Q: The target is a bacterial peptidase A2 domain-containing protein.

Target sequence: MELSRVSGRLTGPTGRSERVELLVDTGATLLVIPHDLAERLDVAPLRTQPVVIAGGQRDIWPVGEVRLAVNGQEVTTPCFIAPGGPALLGAVALESLFLAVDPVARRLIPVEGFVG

Starting minibinder: SRALRFSLEDMEPGFRSQLRLIPDPEVRERKVREVREALRTLPPGELERRLEEIAREAAAHVPDPEKAREAEGFMRFMFKPVERIAARQ

Backbone model:
């Protein structure tokens, strides 16, 4: 599977904002951010969620919410907060932005929403 | 405050999951009990300090120093989020 990287902007509830490199990973359910980034953006852990991480191992991670801007599209989206590692642009965030991976062009392209 | 205590109780499962990095199951179980006792008994100002102490002590039992530092930061992050939000109001 070919992975893409895209630049995005994350903005926390207090207005703190950072431009970040996001690894596009449709195998991740939610946007994933490491805890040090969440802390810098004042993103609070709101609840916990069992997760299956790379290699099939299980963990329990906090879930928060953050504003995400990519390619001129912006949403507020739930995010997993991980112990470490890179920020991942996951399936829920991509669908909420109405973006999909174009595997030939190796970039994000706009897509239509479905209502039924 | 009560909101702070409720939020910290919601994080206990994430804290417990990090304790799996500790090889000794008796230490793991003891740290779970310490967090739960702190949540049940301590006022908010003392609670934060106690939970940070527990996180630091738990991380000291993690054999890999890099994983120990990451786990400590992650556990402390889980225990501080309501206080940070409240302090900014």
């Amino acid at each position: 599977m070919e992975l893409s990287r895209v630049s995005g902007r994350l903005t926390g509830p207090t207005g703190r904002s950072e431009r970040v490199e996001l690894l596009v990973d449709t195998g991740a359910t939610l946007l994933v951010i490491p805890h040090d980034l969440a802390e810098r953006l004042d993103v609070a852990p709101l609840r916990t969620q069992p997760v299956v991480i790379a290699g099939g191992q299980r963990d329990i991670w906090p879930v928060g919410e953050v504003r995400l801007a990519v390619n001129g599209q912006e949403v507020t989206t739930p995010c997993f907060i991980a112990p470490g590692g890179p920020a991942l642009l996951g399936a829920v965030a991509l669908e909420s932005l109405f973006l999909a991976v174009d595997p030939v062009a190796r970039r994000l392209i706009p897509v239509e929403g479905f209502v039924g | 405050s009560r909101a702070l205590r409720f939020s910290l109780e919601d994080m206990e499962p994430g804290f417990r999951s990090q304790l799996r990095l500790i090889p000794d199951p008796e230490v793991r179980e003891r740290k779970v009990r310490e967090v739960r006792e702190a949540l049940r008994t301590l006022p908010p100002g003392e609670l934060e300090r106690r939970l940070e102490e527990i996180a630091r002590e738990a991380a000291a039992h993690v054999p890999d120093p890099e994983k120990a530092r990451e786990a400590e930061g992650f556990m402390r992050f889980m225990f501080k989020p309501v206080e940070r939000i409240a302090a900014r109001q």

Every structure and binding outcome here is computed, with nothing measured experimentally.

What does Asp10→Glu + Glu70→Arg do to the binder?

A: Asp10, in helix 1, grazes target Leu46 and Thr48; Glu70, in helix 4, rests on target Pro83. Computed binding goes down from the start. The mutant has no reliable placement, so neither mutation can be singled out.

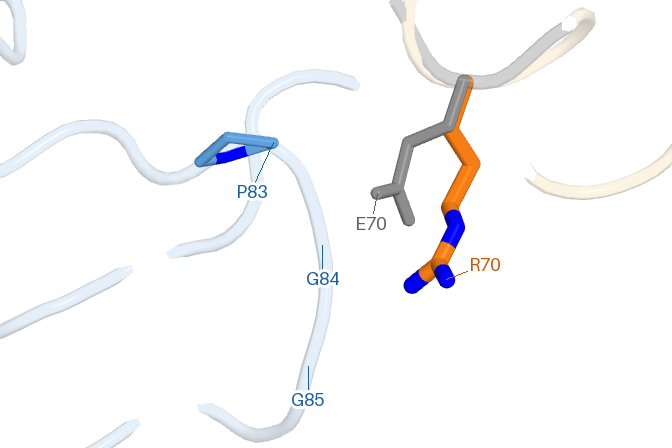
Glu70→Arg near target Pro83 and Gly84, with the old side chain gray, the new orange and target residues blue. Here and below, any dashes link polar atoms that lie close in one sampled model; the text counts only contacts that most of the models share.

Q: And Met11→Arg?

A: Met11 lies against target Pro45, Arg47 and Thr48. Replacing it is predicted to be harmful. Arginine finds no lasting partner, and binder Ser17 loses its hold on target Ile60. A positive charge probably fits poorly beside target Arg47, where methionine offers nonpolar packing.

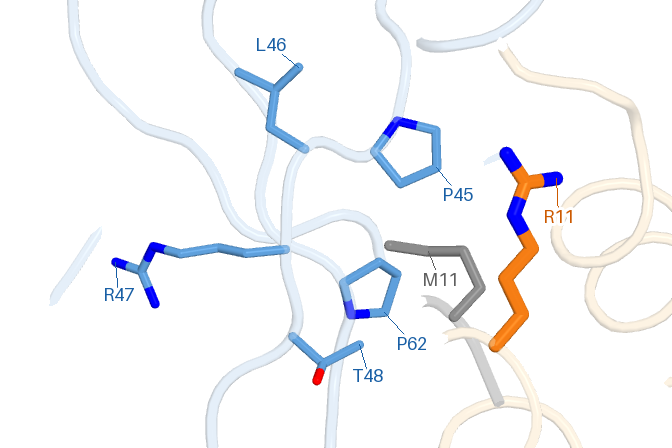
Met11→Arg beside target Pro45, Arg47 and Thr48.

Q: What about Glu70→Tyr + Met78→Gln + Arg88→Lys?

A: Glu70 touches target Pro83, Met78 touches target Pro62, and Arg88 has no stable partner. The predicted loss is large, with no trustworthy pose. Making position 78 polar may spoil hydrophobic packing, but the mutations cannot be separated.

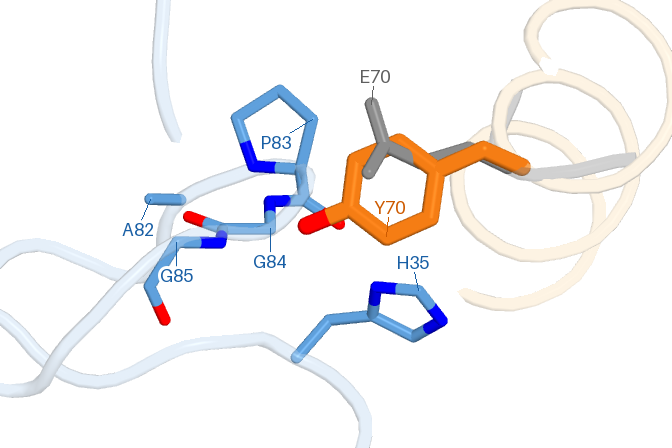
Glu70→Tyr overlaid on the earlier pose, near target His35 and Pro83.

Q: How does Arg84→Thr fare?

A: Arg84 makes no consistent target contact, yet the mutant is expected to be a weaker binder. Threonine makes none either, while binder Ser17 and Phe74 lose packing against target Ile60 and Trp61, respectively. The local contacts offer no explanation.

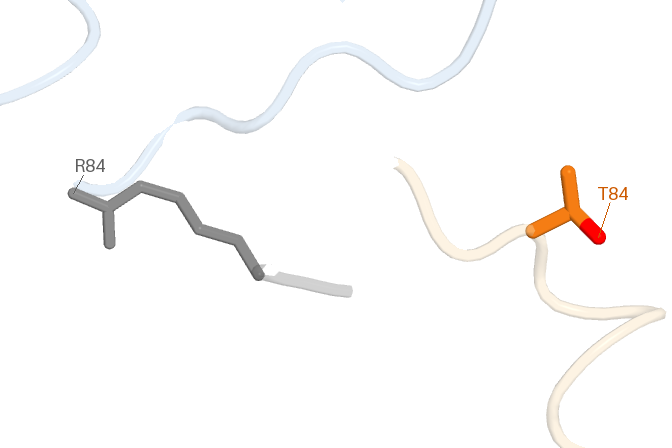
Arg84→Thr, with the old binder overlaid on the new pose.

Q: And Arg20→Gly + Arg84→Pro?

A: Arg20 brushes target Arg58, while Arg84 is unengaged. Computed binding goes down. Neither replacement engages the target, and binder Ser17 loses its hydrogen bond to target Ile60. Glycine and proline both tend to destabilize helices, so either could contribute.

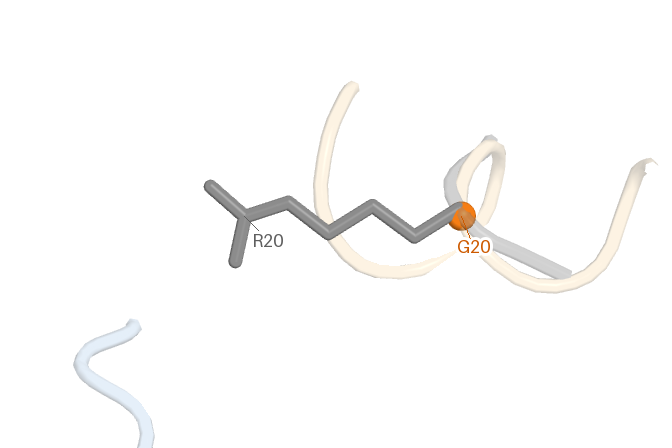
Arg20→Gly, with the old binder overlaid on the new pose.

Q: What happens with Met11→Phe?

A: Methionine covers target Pro45, Arg47 and Thr48, and the swap is expected to reduce affinity. Phenylalanine keeps those neighbours and adds target Pro62, while binder Phe74 loses target Trp61. The patch may prefer a flexible nonpolar chain to either a rigid ring or a charge.

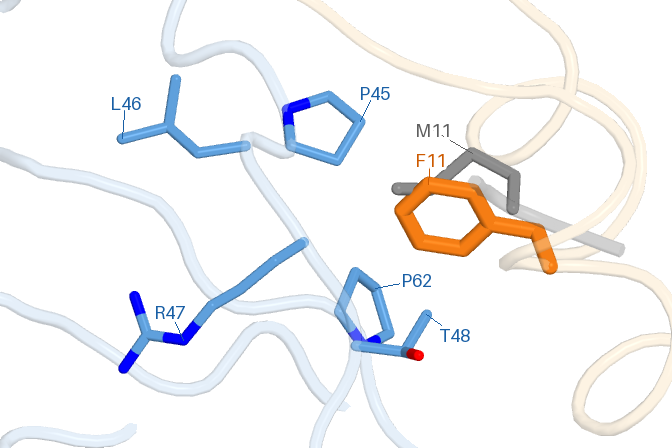
Met11→Phe among target Pro45, Arg47, Thr48 and Pro62.

Q: How about Phe77→Trp + Arg88→Glu?

A: Phe77 nestles among target His35, Ala38, Glu39, Pro45 and Ile81; Arg88 is unpaired. This is a predicted loss. Tryptophan additionally reaches target Pro62, and Glu88 sits near target Asp42. Crowding by the ring or repulsion between the acids could be responsible.

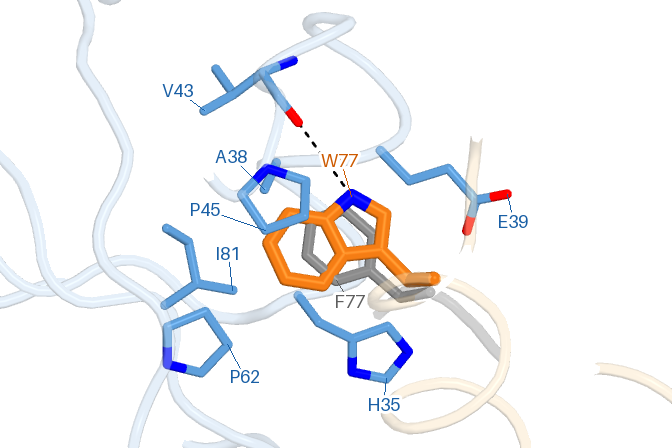
Phe77→Trp among target His35, Pro45, Pro62 and Ile81.

Q: What does Lys80→Arg do?

A: Lys80, in helix 4, has no lasting target contact. Computed binding goes up, and this mutant replaces the start as the incumbent. Arg80 forms salt bridges with target Glu39 and Asp42, probably because its longer reach and broad charged tip suit these acids.

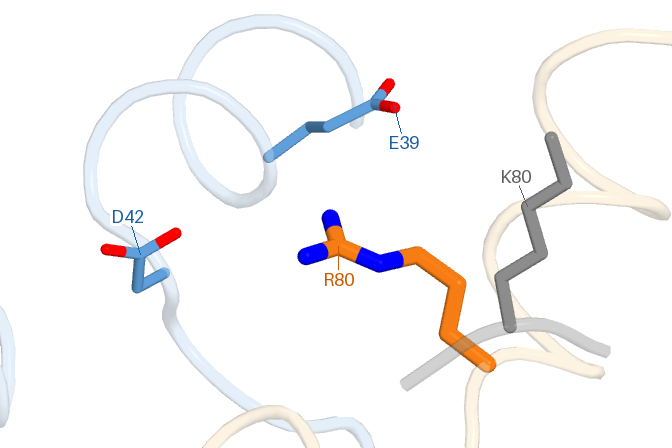
Lys80→Arg beside target Glu39 and Asp42.

Q: On that background, what about Met11→Phe + Phe74→Tyr?

A: Met11 contacts target Pro45, Arg47 and Thr48; Phe74 contacts target His35, Trp61, Pro62 and Ile81 through Pro83. Computed binding drops sharply, leaving no dependable pose. Met11→Phe is already unfavorable alone, and burying a tyrosine hydroxyl in this largely nonpolar patch may add a penalty.

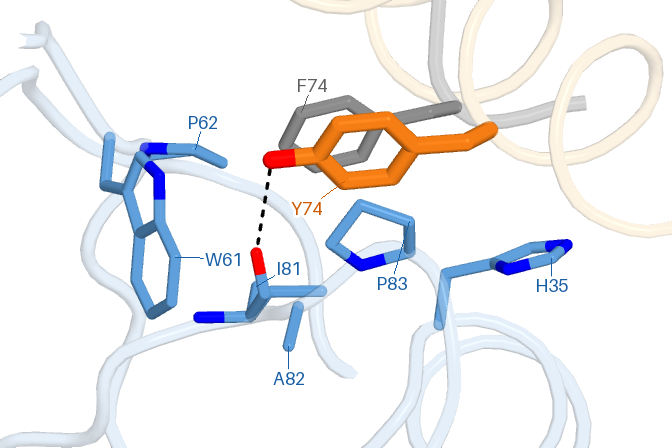
Phe74→Tyr among target His35, Trp61, Pro62 and Pro83.

Q: And Gly73→Ser + Phe77→Tyr?

A: Gly73 just reaches target His35, and Phe77 occupies the patch around target Ala38 and Pro45. The pair is predicted to be helpful and joins the incumbent. Ser73 hydrogen-bonds to target His35, while Tyr77 keeps the ring's packing and hydrogen-bonds to the backbone of target Val43. Either bond might contribute.

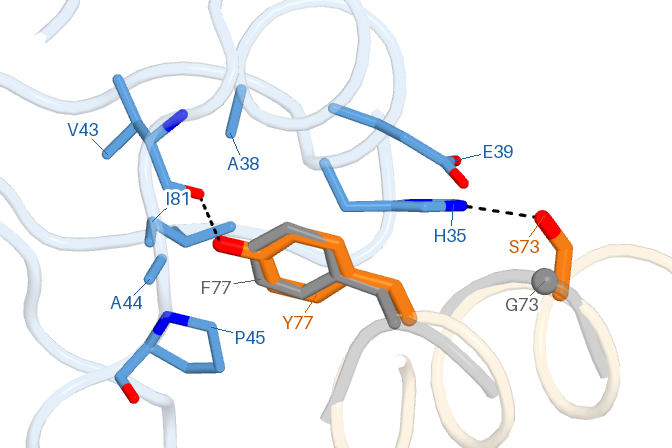
Gly73→Ser + Phe77→Tyr near target His35, Val43 and Pro45.

Q: What comes of Ser7→Trp + Phe15→Tyr + Glu83→Thr?

A: Ser7 skims target Pro45; the others have no regular target partner. The predicted gain is large, and all three enter the incumbent. None of the new residues holds the target steadily. Instead, binder Phe6 meets target Leu46, and binder Asp10 lies against target Arg47 and makes a backbone-to-backbone hydrogen bond with target Thr48. Helix 1 may be seated better, though which mutation does this is unclear.

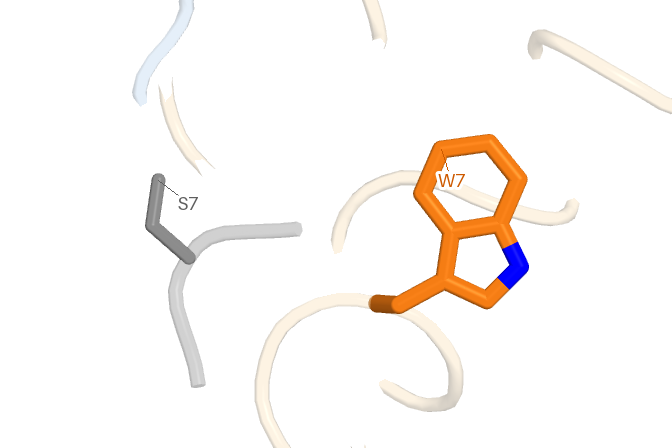
Ser7→Trp, with the old binder overlaid on the new pose.

Q: How does Arg84→Leu compare?

A: Arg84 now lightly touches target Ala44. Leucine is predicted to be harmful and has no persistent contact. Arginine might provide longer-range attraction to the target's acids, which threonine and proline would also forfeit, but the contacts do not establish that.

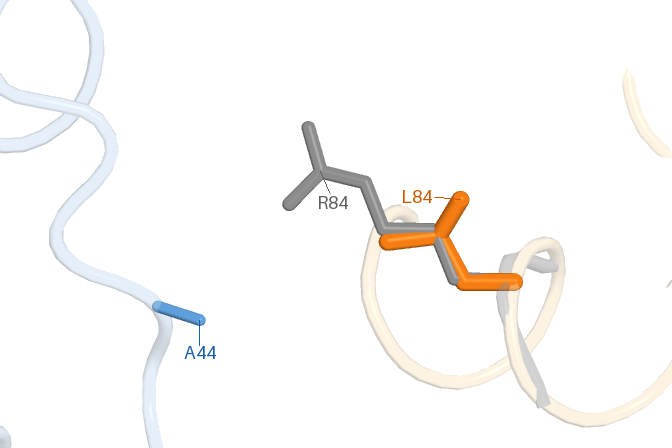
Arg84→Leu near target Ala44.

Q: What about Arg20→Glu + Tyr77→Phe?

A: Arg20 grazes target Arg58, and Tyr77 fills its patch while bonding to target Val43. The pair is predicted to be harmless, with no clear gain, so the incumbent stays. Glu20 is unengaged; Phe77 retains most packing without the hydrogen bond. The ring probably matters more than the hydroxyl, unless the mutations offset each other.

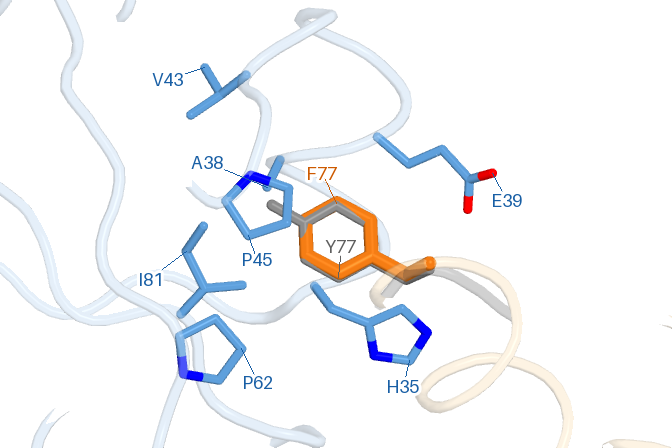
Tyr77→Phe among target His35, Val43, Pro45 and Ile81.

Q: And Gly14→Trp?

A: Gly14, in helix 1, makes glancing contact with target Thr48 and Ile60. This mutant is expected to be a much weaker binder. Tryptophan presses against both and target Pro62, but binder Phe6 and Asp10 lose their contacts with target Leu46 through Thr48. Its bulk probably wedges the helix away.

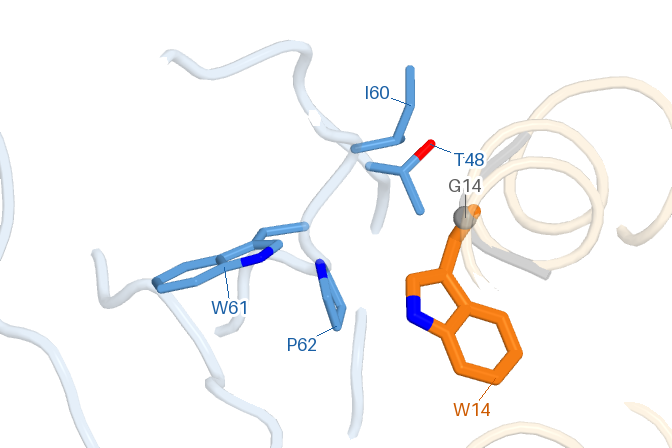
Gly14→Trp beside target Thr48, Ile60 and Pro62.

Q: What does Phe6→Ser + Ser73→Gln do?

A: Phe6 leans on target Leu46, and Ser73 hydrogen-bonds to target His35. Computed binding goes down. Ser6 loses the contact, Gln73 touches the histidine without bonding, and binder Asp10 leaves target Arg47. Lost hydrophobic packing or the missing hydrogen bond could explain it.

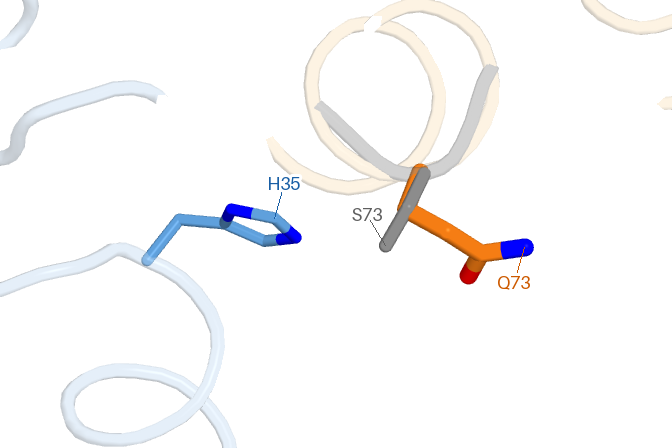
Ser73→Gln beside target His35.

Q: How about Glu70→Gln + Phe74→Leu?

A: Both original residues touch target Pro83, and Phe74 also covers target His35, Pro62 and Ala82. The pair is expected to reduce affinity greatly. Gln70 adds a hydrogen bond to the backbone of target Pro83, but Leu74 misses target Pro62 and Ala82, probably leaving the patch underfilled.

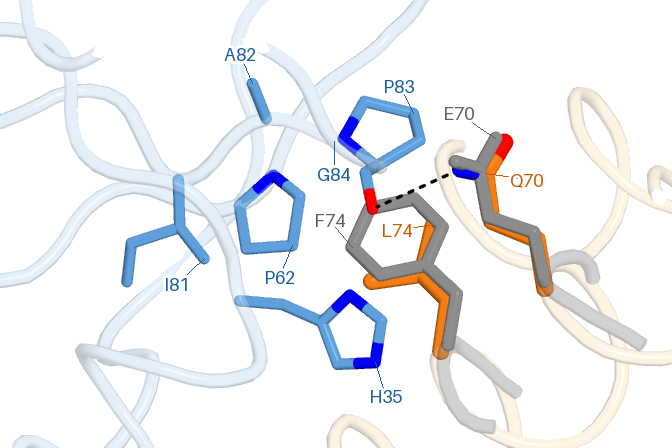
Glu70→Gln + Phe74→Leu near target His35, Pro62, Ala82 and Pro83.

Q: And Glu70→Gln alone?

A: Glu70 rests on target Pro83. Computed binding is essentially unchanged, and the incumbent stays. Glutamine keeps that contact, so the charge seems dispensable. This points to Phe74→Leu as the main cause of the pair's predicted loss.

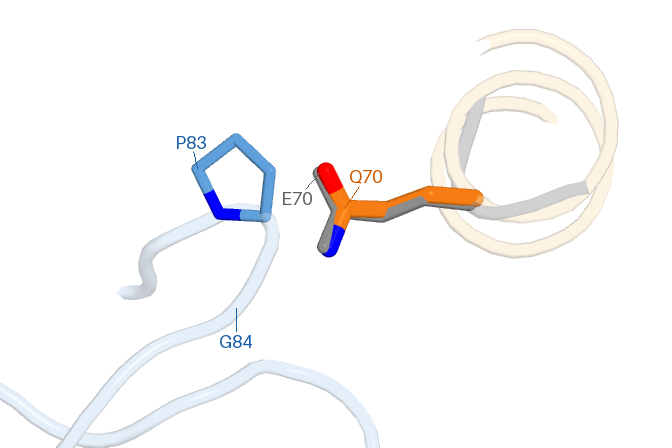
Glu70→Gln beside target Pro83 and Gly84.

Q: Which design comes out best overall?

A: The incumbent carrying Ser7→Trp + Phe15→Tyr + Gly73→Ser + Phe77→Tyr + Lys80→Arg + Glu83→Thr. Its interface is confidently modelled, and it is expected to be a much stronger binder than the start.

Final sequence: SRALRFWLEDMEPGYRSQLRLIPDPEVRERKVREVREALRTLPPGELERRLEEIAREAAAHVPDPEKAREAESFMRYMFRPVTRIAARQ

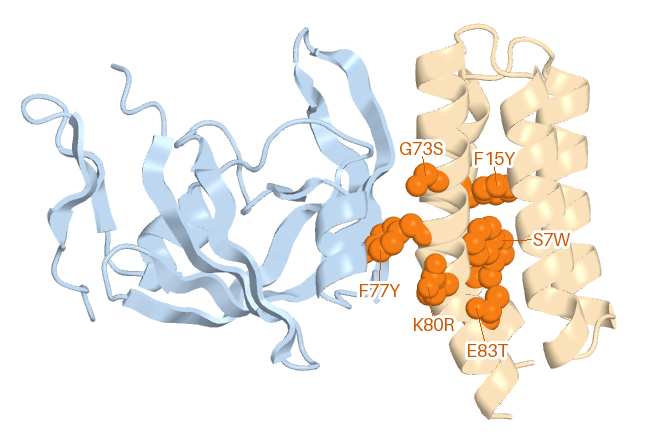
The final complex, with the target pale blue, the binder pale orange and mutated side chains as orange spheres.

Q: What does this target want from a binder?

A: The predictions favor two aromatic anchors on helix 4: phenylalanine at 74, against target His35, Pro62, Ala82 and Pro83, and tyrosine or phenylalanine at 77, around target Ala38, Pro45 and Ile81. Binder Met78 and Pro81 extend this nonpolar face. At its edge, they favor arginine at 80 for target Glu39, and probably a small hydrogen-bonding residue at 73 for target His35.

On helix 1, they favor flexible, nonpolar Met11 and tiny Gly14, with Phe6 reaching target Leu46 and the Asp10 backbone pairing with target Thr48. Binder Pro13 and Ser17 hold the region around target Ile60. Binder Trp7, Tyr15 and Thr83 are best kept together, and Arg84 retained, despite little direct contact.

The predictions argue against bulk at 14, arginine or phenylalanine at 11, and leucine at 74. Combined mutations also suggest caution with tyrosine at 74, a polar residue at 78, helix-breaking substitutions, and an acid near target Asp42.